Computed binding effects of substitutions in an 87-residue minibinder against a DUF305 domain-containing protein

The target was a DUF305 domain-containing protein from Intrasporangiaceae, and the binder was a small helical protein. No laboratory measurements were made: structures and binding effects alike are computational predictions.

Target sequence: MGALVCLVLSGCVVPARDGAAYQEDASQSLQSATSAVRSAELALQSWLDGRMPGTSADVVVTDAEGALGPIDVAFGGVDPPSRDSDKVRSDVVGLLGDAEDALAQSRIAVRRDDPEGVRAALDALDKAAADLEATTATLR
Starting design: MKELIEEFLKKSKEYNISPAEAKRFIKLIAENIGDIKGLKKYYLEEKELIEKSKKEFEAHKDIPHIRMELKVMELLQEVIEKLIKKQ

This is the structural model for those sequences.
């Protein structure tokens, strides 16, 4: 009798029921990530324009960064149902990682009160958002 | 600072901010503000800039995460004003 222990250990990972459901999960993950990235972009741009305090920009960017982690974990935990879905998983996981990196870069630059660093982070966020949106548009 | 946290969490329901979101935000806010002196500095000295921030975010309310951040800004402002008037 180790049956009860075995059942508990398998509870964290469930495959999507089919490719259409998997693409919908991917699309929702990308859209949620895009929303967070766009909020950080607005905070950084507002700070550069003299329209937002640094403490507010820090909170917005740090919260956006914190929102990405659960999205990444939740999507990464859904197994692709077929080989056709493997590329979708790889692309989405990569894009979520790029977004997280850009948000960390943003947090660091804001906390340093570094306008050049903030401009570089804005470029990274813009690229991340564009890539997230482009991939969202390709999902069927 | 415990009064700020308590009032923020209490009023967050009125703003349709979930308990988990409210706890996350108030932790970040408290870390940035530090204490009552920092709270007064942030609000009183930055009030005009905070209002500009709200206008920038209001223009992009169609984006869900921006809408959430705007709610947090509004809630925080209400709570701070209440606490400052009690002092």

In the starting model, binder helices 2, 3 and 4 lay against two target helical stretches (S32 to S46 and T55 to A67) and the G50 to P53 loop between them. Helix 2 of the binder placed R24 in a salt bridge with target D63, while F25, L28, I29 and N32 packed along target D58 to D63. Helix 3 covered the loop: L49 packed on target R51, M52 and P53, S53 hydrogen-bonded to the backbone of R51, and E56 formed a salt bridge with R51. Binder F57 filled a pocket of target L42, A43, M52 and V60. On helix 4, H65 met target S35, I66 packed on S39 and L42, and E69 sat near D63, a residue of like charge. Each mutant below was compared with the best design so far, called the baseline.

Mutant 1. Following N32→R/E69→Q, binding to the target was predicted to be enhanced, and this mutant became the baseline. On helix 2, N32 had only packed on target D58 and V59; R32 formed a salt bridge with D58, although it also lay near the like-charged R111. On helix 4, Q69 kept the packing on V60 and hydrogen-bonded to D63. Better charge matching to two target aspartates probably helped, but the two contributions were not separated.

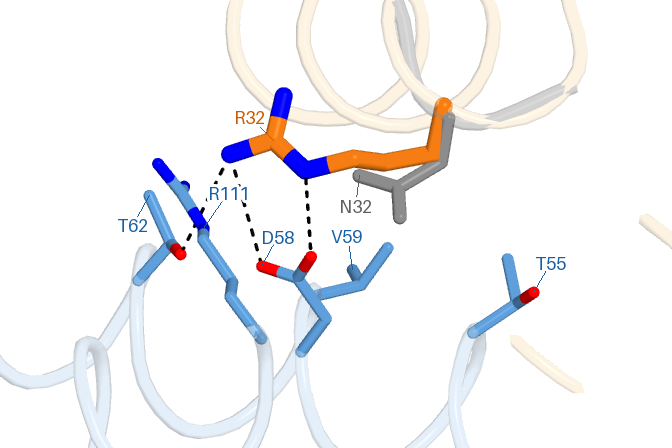
Close-up of N32→R, with the old side chain gray, the new one orange and target residues T55, D58, V59, T62 and R111 blue. In every panel, a dashed line is a polar contact in that particular model; some don't hold up in repeat predictions, and the text doesn't count them.

Mutant 2. With L28→I in place, binding to the target was likely to be poorer, by prediction, and the baseline was kept. L28, on helix 2, packed on target T62 and D63. I28 retained both contacts and added V59, and R32 gained packing on R111. The listed contacts therefore do not explain the loss.

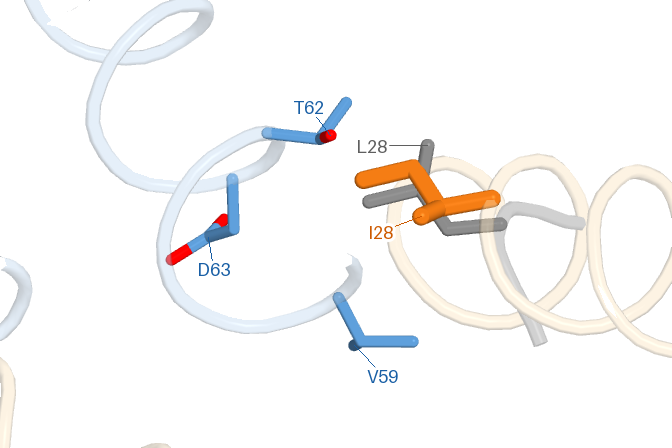
Close-up of L28→I, with target residues V59, T62 and D63.

Mutant 3. The binder bearing S53→I/Q69→E was predicted to engage the target much less tightly than the baseline, which stood. S53, on helix 3, had made two hydrogen bonds with target R51, one from its backbone and one from its side chain; I53 made neither and kept only the packing on M52. E69 restored the like charge near D63 and lost the hydrogen bond there. Isoleucine cannot replace the serine side chain's hydrogen bond, a plausible part of the loss, though the effects of the two substitutions remain entangled.

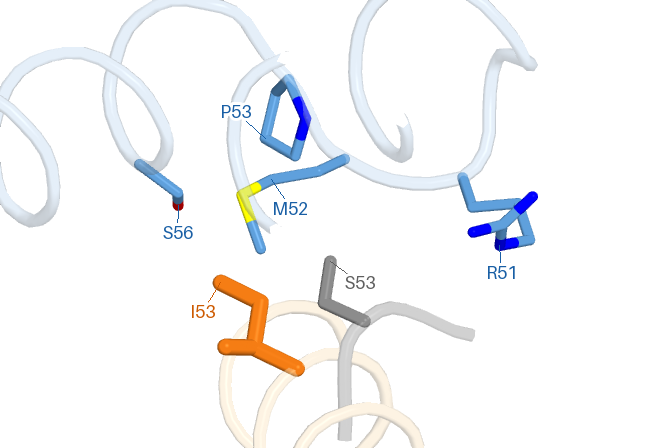
Close-up of S53→I, with target residues R51, M52, P53 and S56.

Mutant 4. L28→F was evaluated next, and the resulting binder was predicted to be a far looser binder of the target than the baseline, which was retained. F28 still packed on target T62 and D63 and also reached V59. More contact did not mean better predicted binding; the larger aromatic ring may simply have been too bulky for this site.

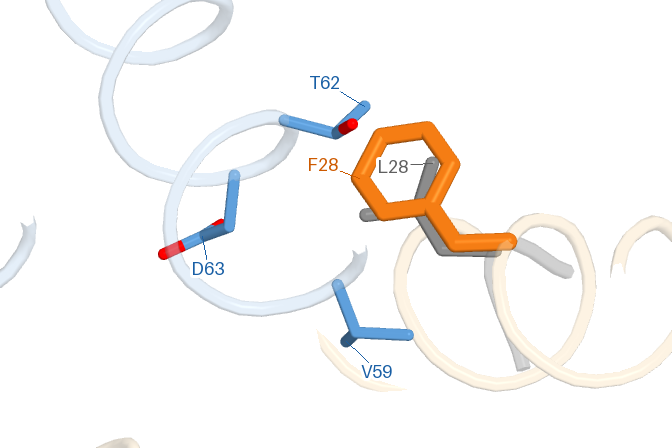
Close-up of L28→F, with target residues V59, T62 and D63.

Mutant 5. It seemed that L28→Q, when placed in the baseline, was strongly unfavorable to predicted binding, and it was not carried forward. Q28 packed on target T62 but no longer on D63. Elsewhere, binder F25 and H65 gained packing on V59 and S39, while E56 moved its packing from R51 to L42. A polar amide in place of a hydrophobic side chain probably weakened the packing here.

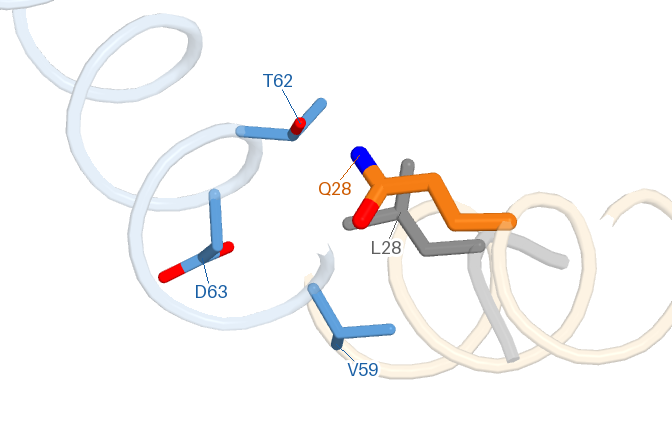
Close-up of L28→Q, with target residues V59, T62 and D63.

Mutant 6. Following L49→E/S53→L, binding to the target was predicted to be greatly reduced, and the baseline was unchanged. L49 had packed on target R51, M52 and P53, whereas E49 made only marginal contact with P53. L53 packed on M52 but lost both hydrogen bonds with R51. Packing by F25 on D63 and by R32 on D58 also disappeared. A charged side chain is a poor substitute for leucine beside M52 and P53, but the share of each substitution is unknown.

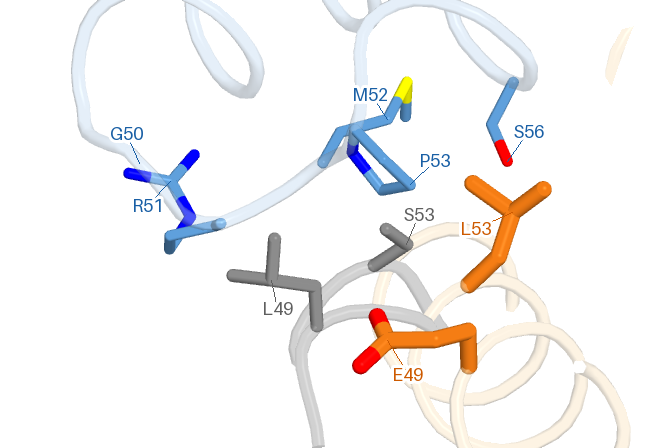
Close-up of L49→E/S53→L, with target residues G50, R51, M52, P53 and S56.

Mutant 7. With F25→A/L28→K in place, binding to the target was likely to be much poorer, by prediction, so the baseline was kept. F25, on helix 2, had packed on target D63; the small A25 made no lasting contact with the target. K28 packed on D58 and T62 but lay near R111, which carries the same charge. Lost side-chain bulk and charge repulsion may both have contributed, and this mutant cannot divide them.

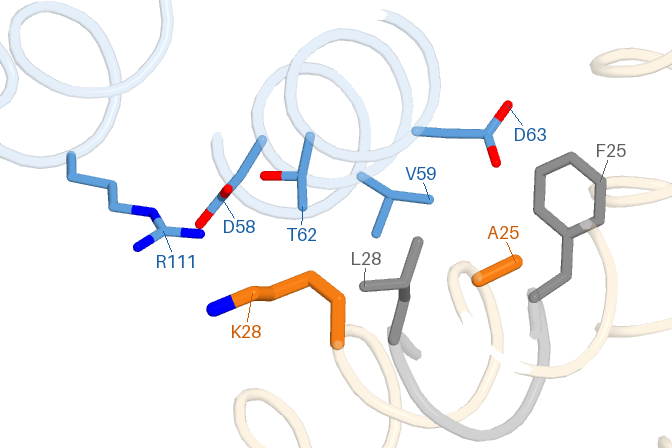
Close-up of F25→A/L28→K, with target residues D58, V59, T62, D63 and R111.

Mutant 8. The binder bearing F57→M/Q69→F was predicted to engage the target less tightly than the baseline, which remained in place. F57, on helix 3, had packed on target L42, A43, M52 and V60; M57 kept only M52. F69 packed on V59 and V60 but gave up the hydrogen bond to D63. The aromatic ring at 57 probably filled its pocket better than the flexible methionine, although the change at 69 clouds that reading.

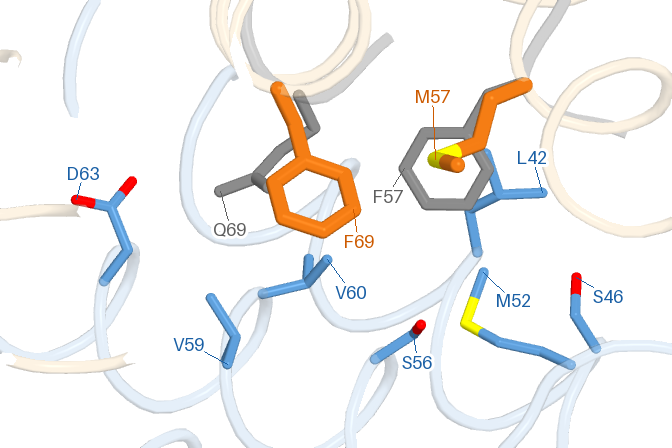
Close-up of F57→M/Q69→F, with target residues L42, S46, M52, S56, V59, V60 and D63.

Mutant 9. S53→N/E56→H was evaluated, and the result was predicted to be a far looser binder of the target than the baseline, which was not replaced. N53 kept its packing on target M52 but lost both hydrogen bonds with R51. H56 hydrogen-bonded to S46 and R51 and packed on L42, yet the salt bridge between E56 and R51 was gone. The new polar contacts evidently did not compensate in the model; the two substitutions were not tested apart.

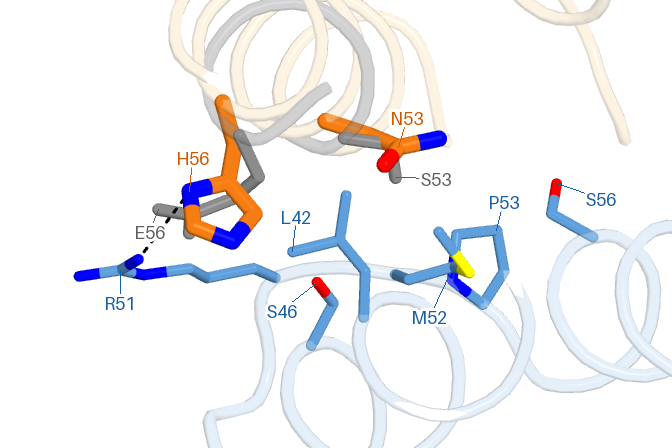
Close-up of S53→N/E56→H, with target residues L42, S46, R51, M52, P53 and S56.

Mutant 10. It seemed that L49→I/I66→E, when placed in the baseline, was strongly unfavorable to predicted binding, and the baseline stood. Neither new side chain could be placed reliably against the target, so no contacts can be compared. I66, on helix 4, had packed on target S39 and L42, and a charged glutamate would be expected to suit L42 poorly. This pair alone does not show which substitution was responsible.

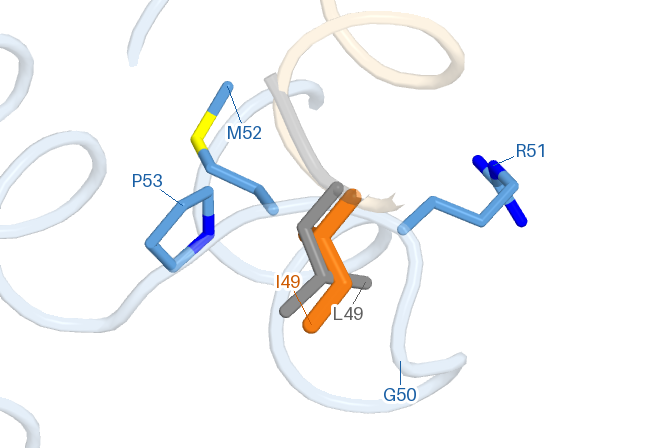
Close-up of L49→I, with target residues G50, R51, M52 and P53.

Mutant 11. Following L49→F, binding to the target was predicted to be greatly reduced, and the substitution was dropped. F49 packed on target G50, R51 and P53, but not on M52. The neighboring S53 also lost its backbone-to-backbone hydrogen bond with R51. The bulkier ring probably disturbed the close fit of helix 3 against the loop.

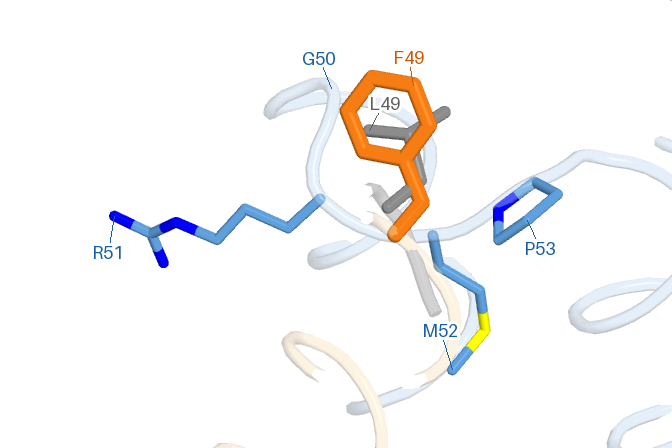
Close-up of L49→F, with target residues G50, R51, M52 and P53.

Mutant 12. With L49→I alone in place, binding to the target was likely to be better, by prediction, and this mutant became the new baseline. I49 kept the packing of L49 on target R51, M52 and P53. Binder Y42 lost its packing on T55 and its hydrogen bond to S56, so the contact list does not account for the gain. The result does suggest that I66→E, or its combination with I49, was the damaging element in mutant 10.

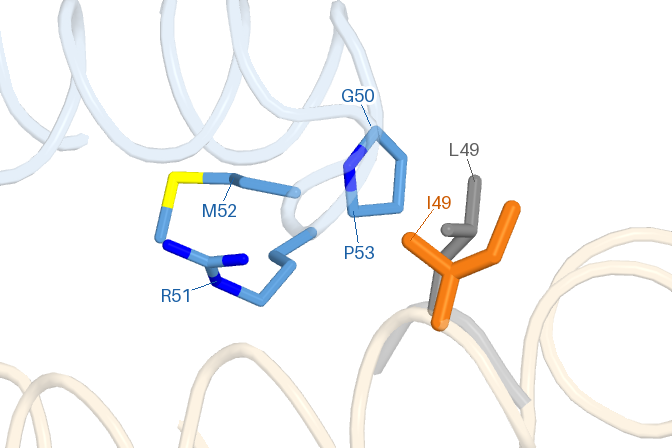
Close-up of L49→I, with target residues G50, R51, M52 and P53.

Mutant 13. The binder bearing R32→H was predicted to engage the target less tightly than the baseline, which was kept. In this baseline, R32 formed a salt bridge with target D58 and a hydrogen bond to T62. H32 hydrogen-bonded to D58 and packed on D58 and V59, while Y42 regained its contacts with T55 and S56. Histidine is shorter and usually carries little positive charge, so a weaker attraction to D58 is a likely reason.

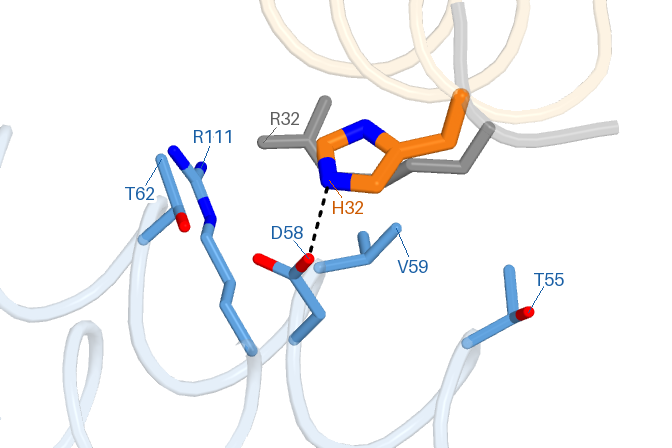
Close-up of R32→H, with target residues T55, D58, V59, T62 and R111.

Mutant 14. L28→I/K52→E was evaluated, giving a predicted far looser binder of the target than the baseline, which was retained. I28 packed on target D58, V59 and T62 but lost D63. K52 had packed on R51; E52, despite its opposite charge, hardly reached that residue. R32 turned to a salt bridge with D113 and lost its hydrogen bond to T62. The contacts do not single out a cause.

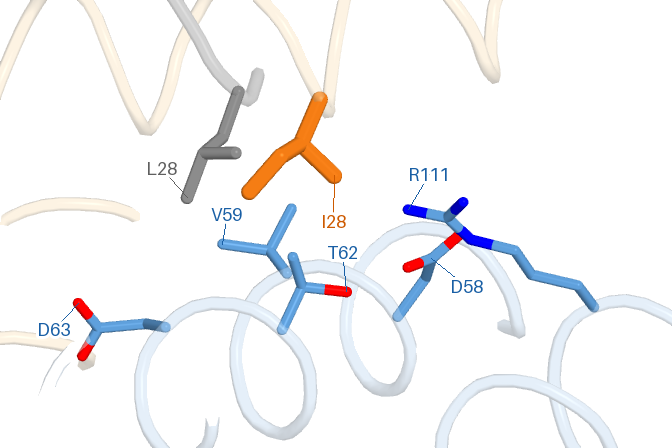
Close-up of L28→I, with target residues D58, V59, T62, D63 and R111.

Mutant 15. It seemed that H65→Q, when placed in the baseline, was strongly unfavorable to predicted binding, and it was not carried forward. Position 65, at helix 4, kept its backbone hydrogen bond to target S35 and its packing on S35 and A36. The side chain exchanged a hydrogen bond to S35 for one to D63 and added packing on S39. This near-even trade does not explain so large a loss.

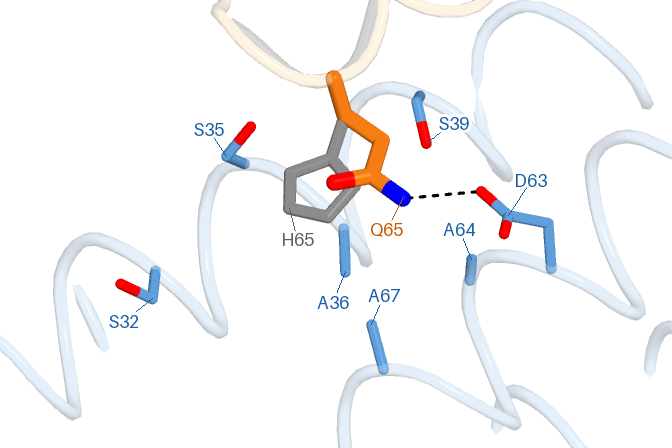
Close-up of H65→Q, with target residues S32, S35, A36, S39, D63, A64 and A67.

Mutant 16. Following I66→V, binding to the target was predicted to be essentially unaltered, and the baseline was left as it was. V66 packed on target S39 and L42, just as I66 had, and Q69 gained a hydrogen bond to S39. The two side chains are both hydrophobic and differ little in size, which fits the result.

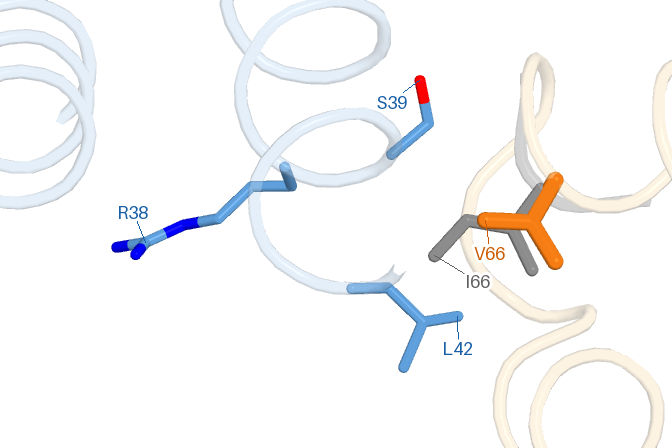
Close-up of I66→V, with target residues R38, S39 and L42.

Mutant 17. With F25→R/M73→V in place, binding to the target was likely to be much poorer, by prediction, and the baseline was kept. R25 packed on target D63 and formed a salt bridge with it, but Q69 lost its hydrogen bond to the same residue, and F57 lost its packing on A43. M73 had made only marginal contact with M52, and V73 made none. The added charge apparently did not repay the loss of the aromatic ring, though M73→V was never tested alone.

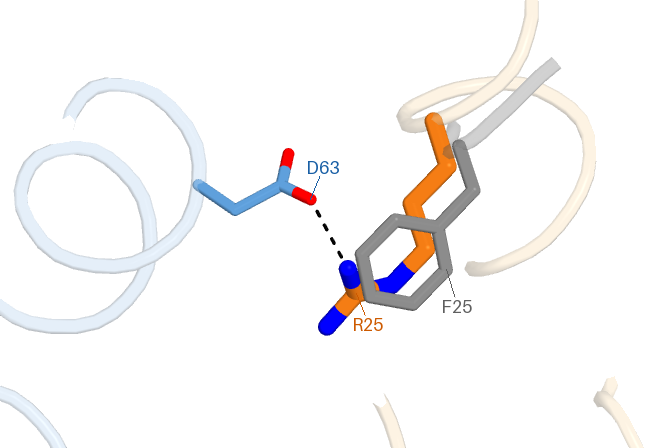
Close-up of F25→R, with target residue D63.

Mutant 18. The binder bearing F57→I was predicted to engage the target much less tightly than the baseline, which stood. F57 had packed on target L42, A43, M52 and V60, whereas I57 could not be placed with confidence. The smaller, non-aromatic side chain probably could not fill this pocket.

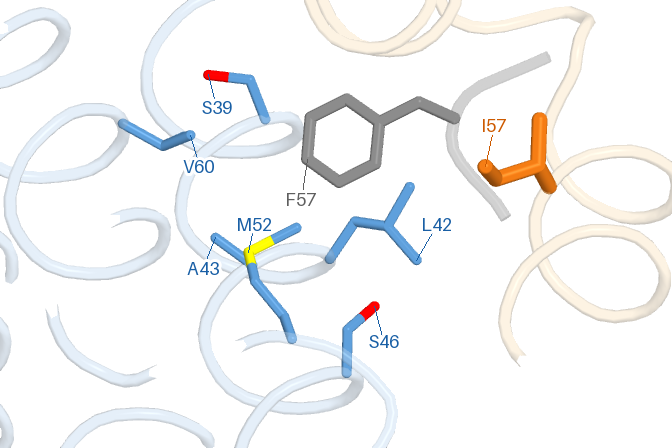
Close-up of F57→I, with target residues S39, L42, A43, S46, M52 and V60.

The overall best design was mutant 12, which carried N32→R, E69→Q and L49→I and was predicted to bind better than the starting design.

Final design: MKELIEEFLKKSKEYNISPAEAKRFIKLIAERIGDIKGLKKYYLEEKEIIEKSKKEFEAHKDIPHIRMQLKVMELLQEVIEKLIKKQ

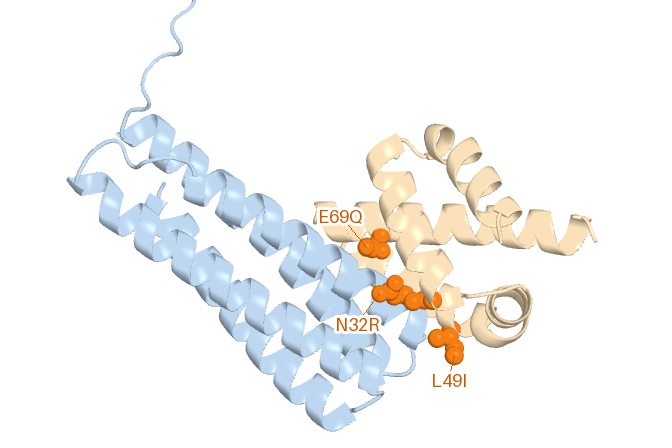
The whole final complex, with the target pale blue, the binder pale orange and the side chains that differ from the start shown as orange spheres.

What this target wants from a binder

The predictions favor a hydrophobic seam flanked by matched charges. At binder position 57, they favor phenylalanine against target L42, A43, M52 and V60; isoleucine fared far worse, and methionine fared worse in a pair. At 49, beside the R51 to P53 loop, they favor isoleucine over leucine, and either over phenylalanine; glutamate did badly, but only in a pair. At 28, leucine surpassed isoleucine, phenylalanine and glutamine, so both shape and polarity appear to matter. Position 66 accepted isoleucine or valine against L42, while glutamate there is best avoided.

Around the seam, the predictions favor arginine over histidine at 32, facing target D58. Glutamine at 69, near D63, looks preferable to glutamate, though that comparison always came with another substitution. Serine at 53, bonded to the backbone of target R51, is best kept, as is E56 opposite the R51 side chain; their replacements failed only in combinations. The same caution applies to F25 and K52. Histidine at 65 should stay, for reasons the contacts do not reveal. More contacts, or one new salt bridge, did not reliably bring better predicted binding.